# Side-chain replacements in a nanobody designed against TadA

A lysine projecting from a helix, next to an exposed β-strand edge, marked the chosen site on the Burkholderiaceae tRNA(Arg) A34 adenosine deaminase TadA. All structures and outcomes here were computed, and binding was never measured.

Target sequence: MNIEKASTASTLSGTDLSLLRAAIDLAEESKKSGRHPFAAIVANERGEIIATAGNNSMPPEGDPTQHAELAAAAKAAKLLSPDELAKCTLYTSAEPCCMCSGAIYWCNIGRVVYALSEHRLLTLTGDHPENPTFSLPCREIFLRGQRHIEVVGPLLEEEAEQSHIGFWGEGA

Starting nanobody: EVQLVESGGGLVQTGDSLRLSCAASGSTSDIKMMAWFRQAPGKQRELVARVYGEGDTMYADFAKVRFTISRDTAKQTVYLQMSSLRPEDTAVYYCAVDTLQDLYWGQGTQVTVSS

Predicted structure:
């Protein structure tokens, strides 16, 4: 059985789409504040938002580890117990990179819903020095862990890519 | 940056009501969520209630009936109205604010409920 097909077919809700769209909207907000167009939301099993984060990866205000997914997971881990986090979903405007996948795993978050795939993002970013992608799917990373993490995505890619169009092609 | 100042704590009796306030200052246009947490001696900090945006509220199970969170956007202040207080509500109550950038905490205000 293909795990991606079973996951995609069985688990998507209207609340998931609403929260994923909220993350896409926050990514646009991140861009308008002068940051990279990425954002993430952690919500509990009832769809109630626990934490939000945008990108803050550029100095001097931020550092390269401050990706939206890492930051949202870290905030949620300060607010909820591991047992509560296991029932949460992280919604993200773009597929988590390997660093962020590690943060999601260590924070004990049980489910990830992502919009723009890393593969499709790469077609927009190319070799831009501020986003040198790893090209390592988050599903492959989670499969090597000691617990199950449900992954849903890509979803809403046409909506999610809008904040990226024109952003990476020209210098600042 | 956001600074938070809590007020309204104190010593009350079982059955009393109390209203906590937390005023936010600084970069308050970035605030996505305002919340109240509490920590009793020897226990982990726990969520009491939070408001996302203008009025999307969430409550811990113990708070659903007796507590009300509200936000005054003009004053950038979050309130926690607590009713029918019990000795197990004794704790330091913390205001928290989430922005896209950071999570900020207040200094805490003590609530003590005597029998």

Numbering ran sequentially along each chain, without an antibody scheme. Initially, the binder's CDR3 met that lysine, target K75, and followed the strand from T52 to G54. CDR2 lay against target E48 to I50, CDR1 reached target L26, E29 and I50, and the framework covered target L79. Each candidate carried binder replacements and was compared with the incumbent, the best design so far.

(1) Y52R replaced a CDR2 tyrosine that rested on target I49. The candidate ranked far lower than the starting design. No reliable binding mode emerged, perhaps because a flexible, charged side chain covered the isoleucine less well than an aromatic ring.

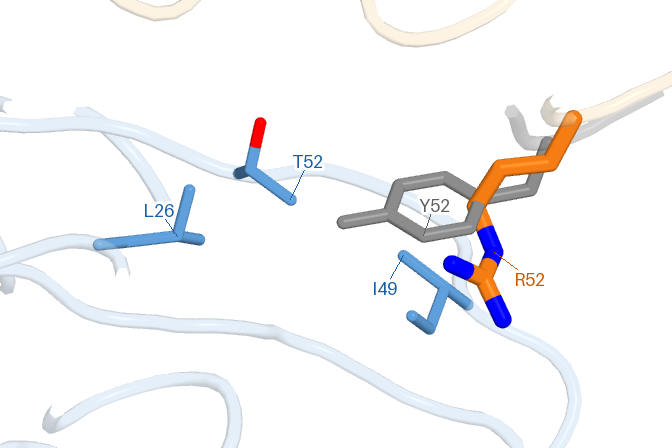
Y52R near target L26, I49 and T52, with the old side chain gray, the new one orange and target residues blue. Throughout, dashed lines are the polar contacts of just the one model drawn; some don't hold up in repeat predictions, and the text doesn't count them.

(2) K32R/D98G altered a CDR1 lysine that touched target L26 and paired with E29, and a CDR3 aspartate that hydrogen-bonded to target T52 and formed a salt bridge with K75. Binding was predicted to be much weaker. The binder could not be placed with confidence. Glycine removed the aspartate's bonding group, but either replacement could have been responsible.

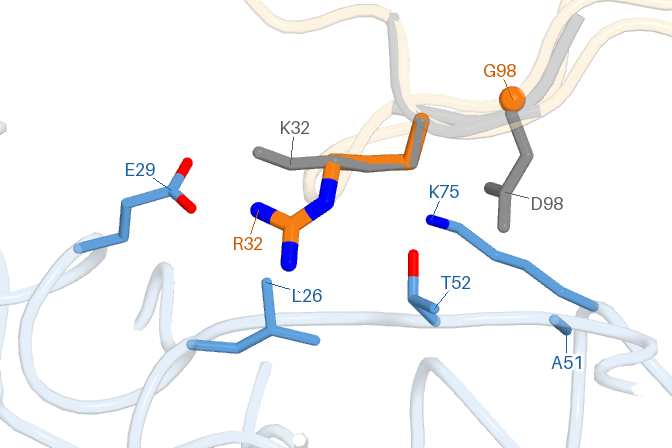
K32R/D98G laid onto the earlier design's pose, with target L26, E29, T52 and K75.

(3) D98T shortened the reach and removed the charge of the side chain bridging target T52 and K75. This candidate ranked lower. Threonine made no lasting contact, probably being too short to reach the strand. Binder Y52 and L100 gained contacts with target T52 and K75, respectively, while binder M33, Q101 and L103 lost interactions with target I50, R35 and L79.

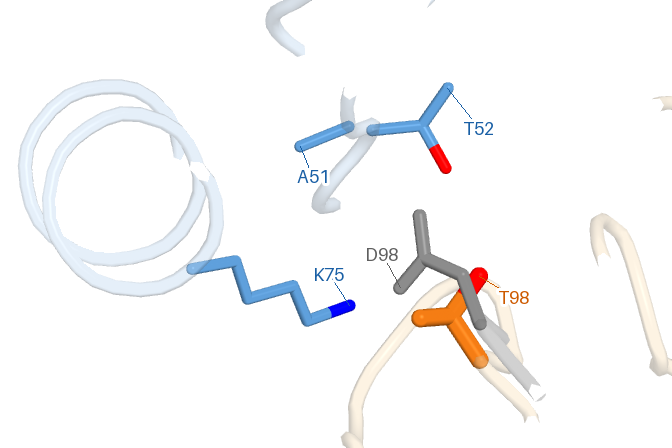
D98T beside target A51, T52 and K75.

(4) R50F exchanged the CDR2 arginine that hydrogen-bonded to the backbone of target I49. It was predicted to be very harmful. The complex became uncertain, plausibly because phenylalanine lacked arginine's long reach and charged, hydrogen-bonding tip.

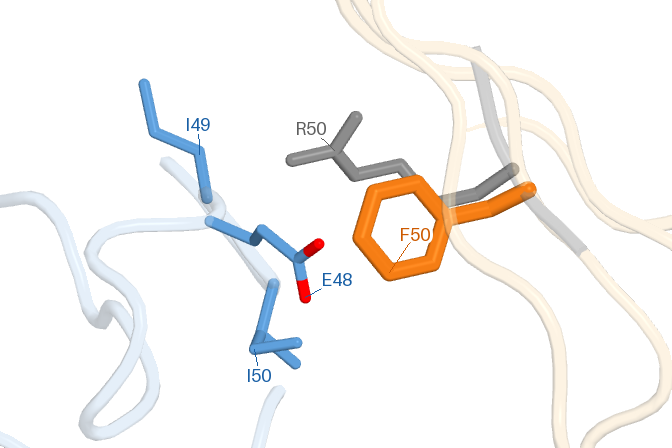
R50F beside target E48, I49 and I50.

(5) R50P/Q101K changed the same arginine, bonded to target I49, and a CDR3 glutamine that hydrogen-bonded to target R35. The pair ranked far below the incumbent and yielded no dependable pose. Proline may have distorted the binder's strand, or lysine may have been repelled by R35; the effects were not separated.

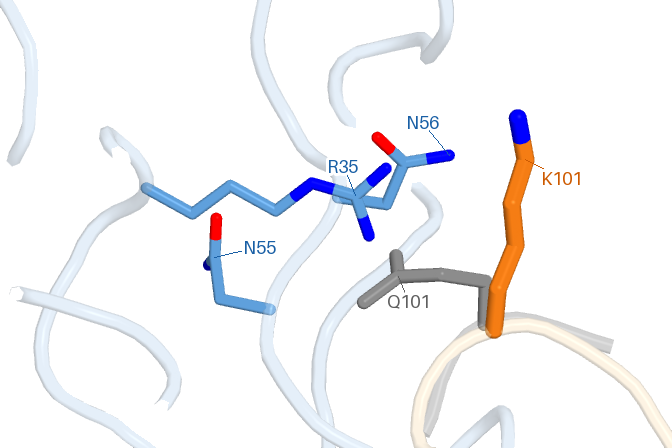
Q101K with target R35, N55 and N56.

(6) D102P replaced a CDR3 aspartate that only grazed target K75. Predicted binding weakened sharply, and no convincing complex remained. So slight a contact hardly explained the loss, which suggested that proline's constrained backbone disturbed the loop.

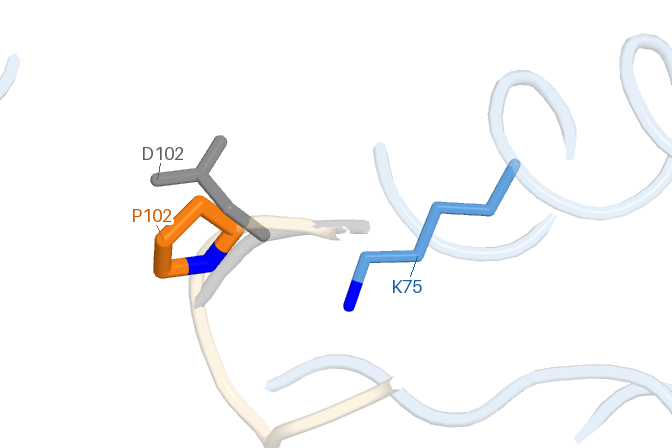
D102P near target K75.

(7) D102E lengthened that aspartate at the fringe of target K75. The replacement was predicted to be harmless, leaving the ranking about level. Glutamate likewise brushed K75, and presumably preserved the loop's shape. Binder Q101 lost its hydrogen bond to target R35 and binder L103 its contact with target K78, at no evident cost.

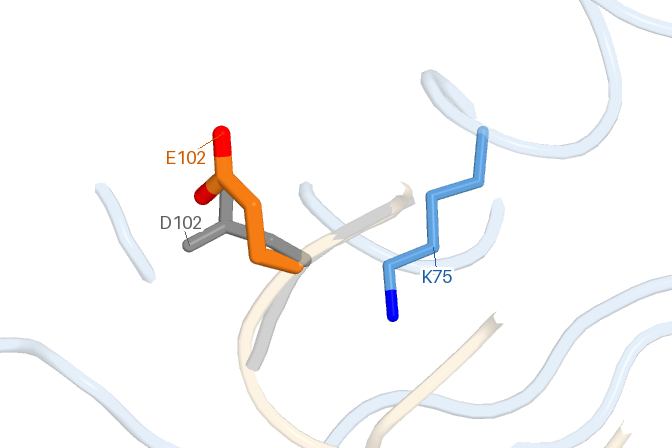
D102E near target K75.

(8) K32Y put a ring in place of the lysine lying across target L26 and paired with E29. The candidate ranked much lower, with its position on the target unresolved. Loss of the salt bridge was a likely cause, although the ring's bulk may also have mattered.

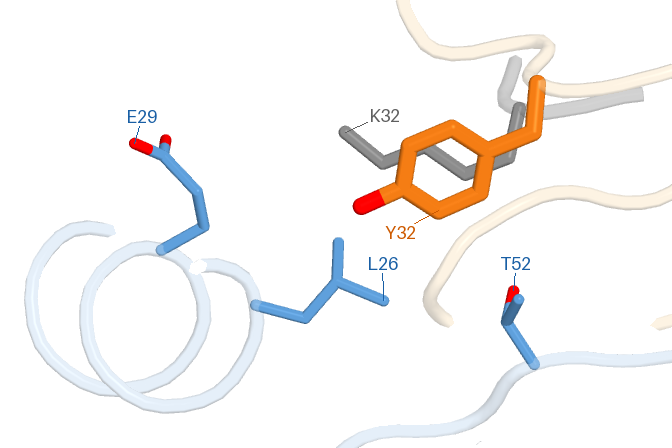
K32Y with target L26, E29 and T52.

(9) Y52F/T57V removed hydroxyl groups from CDR2, where the tyrosine leaned on target I49 and the threonine skimmed target E48. The candidate was predicted to bind more weakly. Phenylalanine still met I49, whereas valine had no stable partner. The peripheral contacts lost in candidate 7 were lost again, but had been dispensable there, so one or both hydroxyls may have helped in ways the contacts did not reveal.

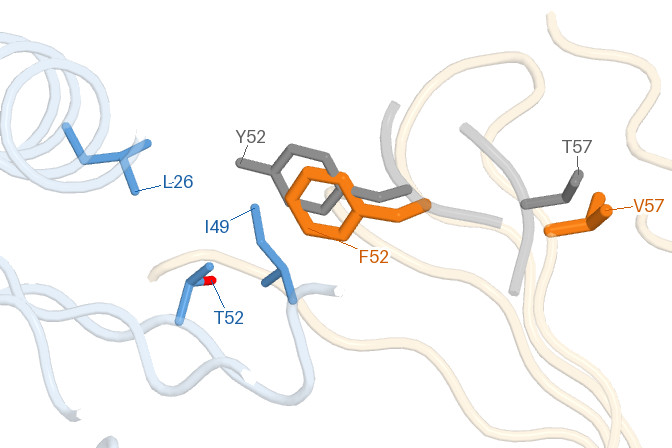
Y52F/T57V with target L26, I49 and T52.

(10) R50N/T99A shortened the arginine bonded to target I49 and a CDR3 threonine whose backbone hydrogen-bonded to target K75. Together they were predicted to be strongly harmful. No trustworthy pose resulted. Asparagine may have fallen short of the strand, and alanine, though retaining the backbone groups, may have changed the loop's shape.

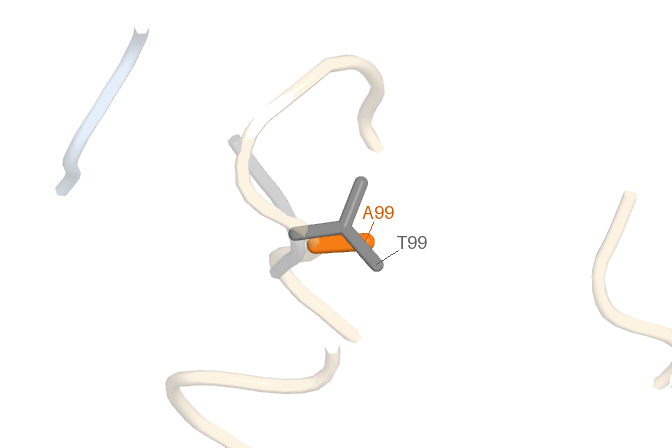
T99A, with no target residue close enough to be drawn.

(11) M33I replaced a CDR1 methionine that sat against target I50. The candidate ranked higher and became the incumbent. Isoleucine touched target I49, I50 and A51, suggesting that its compact, branched side chain fitted this nonpolar stretch better than flexible methionine.

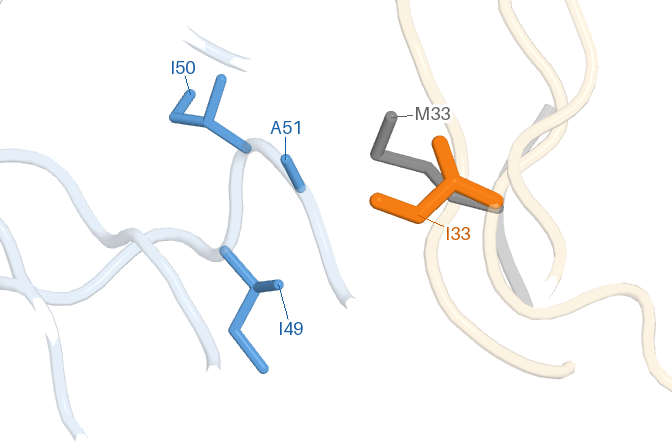
M33I beside target I49, I50 and A51.

(12) D98Q/Q101I, built on M33I, changed the aspartate linking target T52 and K75 and the glutamine that lay against and bonded to target R35. Binding was predicted to be tighter, and both replacements were carried forward. Binder Q98 gave up the salt bridge but hydrogen-bonded to the backbone of target I50 and T52 and contacted A51. Binder I101 settled against target R35 and N56. Fuller engagement of the strand edge, added nonpolar packing or both could have explained the gain.

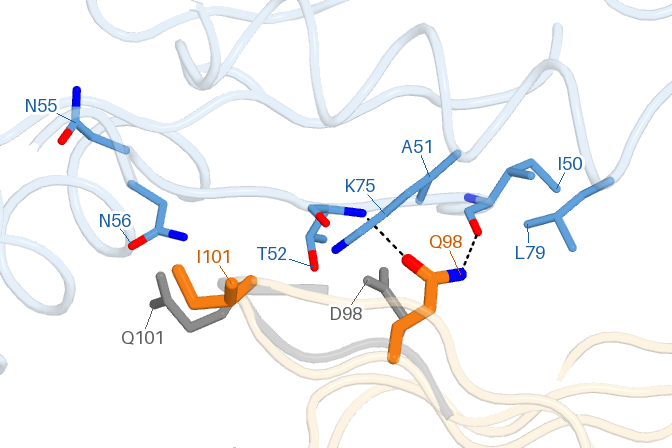
D98Q/Q101I with target I50, A51, T52, N56 and K75.

(13) L103G removed the CDR3 side chain nestled against target K78 and L79. It ranked far lower than the incumbent, and the binder had no well-defined placement. Glycine probably left the helix uncovered and loosened the loop.

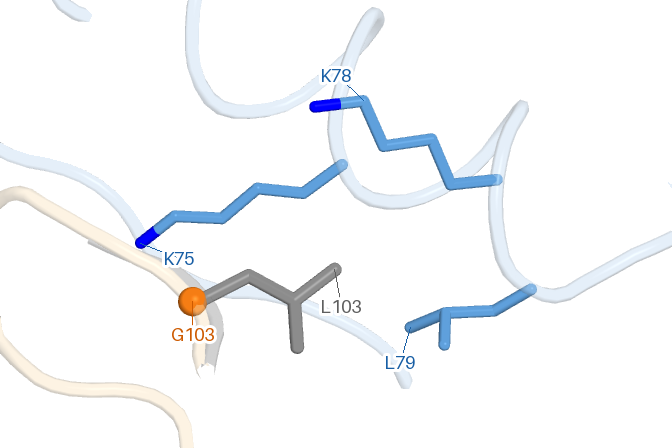
L103G laid onto the earlier design's pose, with target K75, K78 and L79.

(14) I33V/T99V trimmed the isoleucine, which by then touched only target A51, and replaced the threonine whose backbone bonded to target K75. The candidate was predicted to bind far more weakly. No reliable complex was obtained. Reduced packing or loss of the threonine hydroxyl might have been responsible, but neither was tested alone.

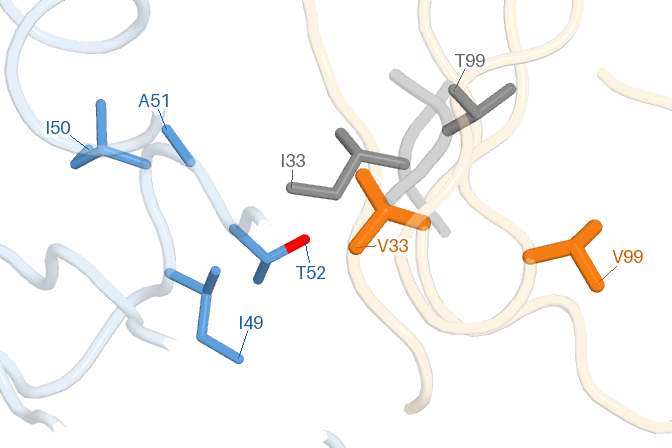
I33V/T99V with target I49, I50, A51 and T52.

(15) R50Y substituted tyrosine for the arginine bonded to the backbone of target I49. The ranking fell steeply. Tyrosine nevertheless kept that hydrogen bond and also pressed against I49, so the contacts did not explain the result. Arginine's positive charge, near target E48 and absent from every replacement tried here, may have mattered.

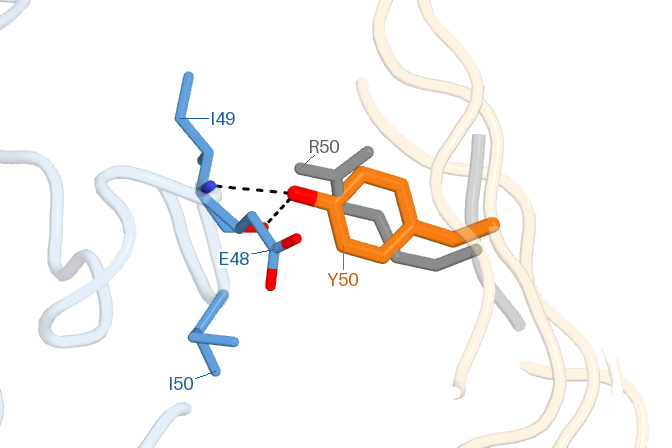
R50Y beside target E48, I49 and I50.

(16) G55T added a side chain at a CDR2 position with no persistent target contact. The replacement was predicted to be helpful and was kept. Threonine made no lasting contact either, so the benefit was presumably indirect, perhaps through a stiffer loop.

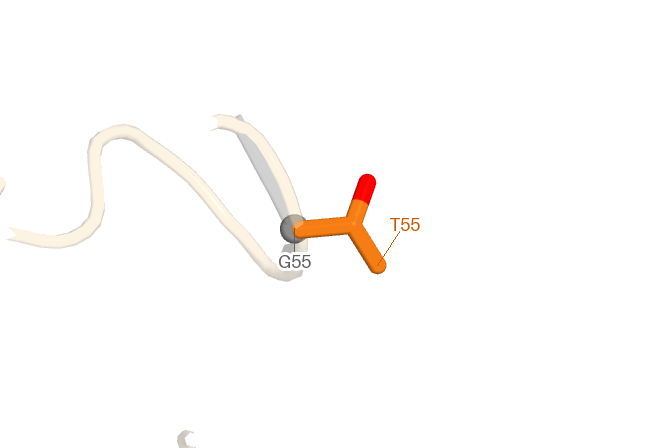
G55T, with no target residue close enough to be drawn.

The best design overall, M33I/G55T/D98Q/Q101I, ranked far higher than the start and had a confidently predicted interface.

Final nanobody: EVQLVESGGGLVQTGDSLRLSCAASGSTSDIKIMAWFRQAPGKQRELVARVYGETDTMYADFAKVRFTISRDTAKQTVYLQMSSLRPEDTAVYYCAVQTLIDLYWGQGTQVTVSS

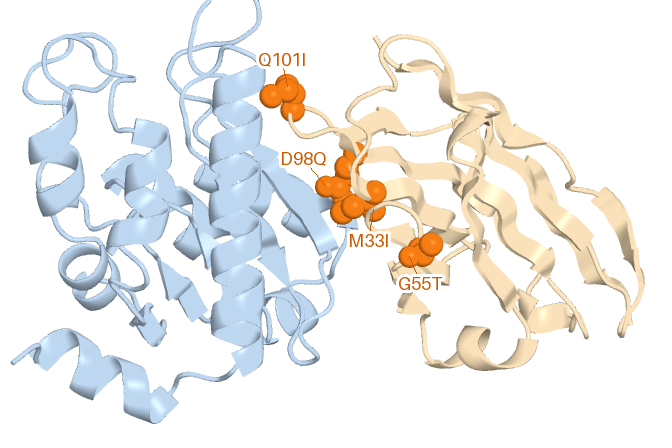
The whole final complex, with the target pale blue, the binder pale orange and side chains differing from the start as orange spheres.

The predictions favored a binder that hydrogen-bonded to the target's strand backbone and surrounded those bonds with nonpolar packing. Binder R50 bonded to target I49, Q98 to target I50 and T52, and the backbone of L100 to target G54. Around them, the binder supplied branched I33, aromatic Y52, M58 and the L100 side chain, while I101, favored jointly with Q98, covered target R35 and N56. On the helices, positively charged binder K32 paired with target E29, the backbone of binder T99 held target K75, and hydrophobic binder F37, L103 and W105 gathered around target L79. A salt bridge to K75 was not required, and threonine was preferred to glycine at noncontacting binder position 55.

Within the binder, the predictions argued against replacing R50, even with a residue that kept its hydrogen bond. They also disfavored tyrosine at 32, arginine at 52, a short neutral side chain at 98, proline at 102 and glycine at 103. Removing hydroxyls at 52, 57 or 99 warranted caution, although that evidence came only from paired replacements.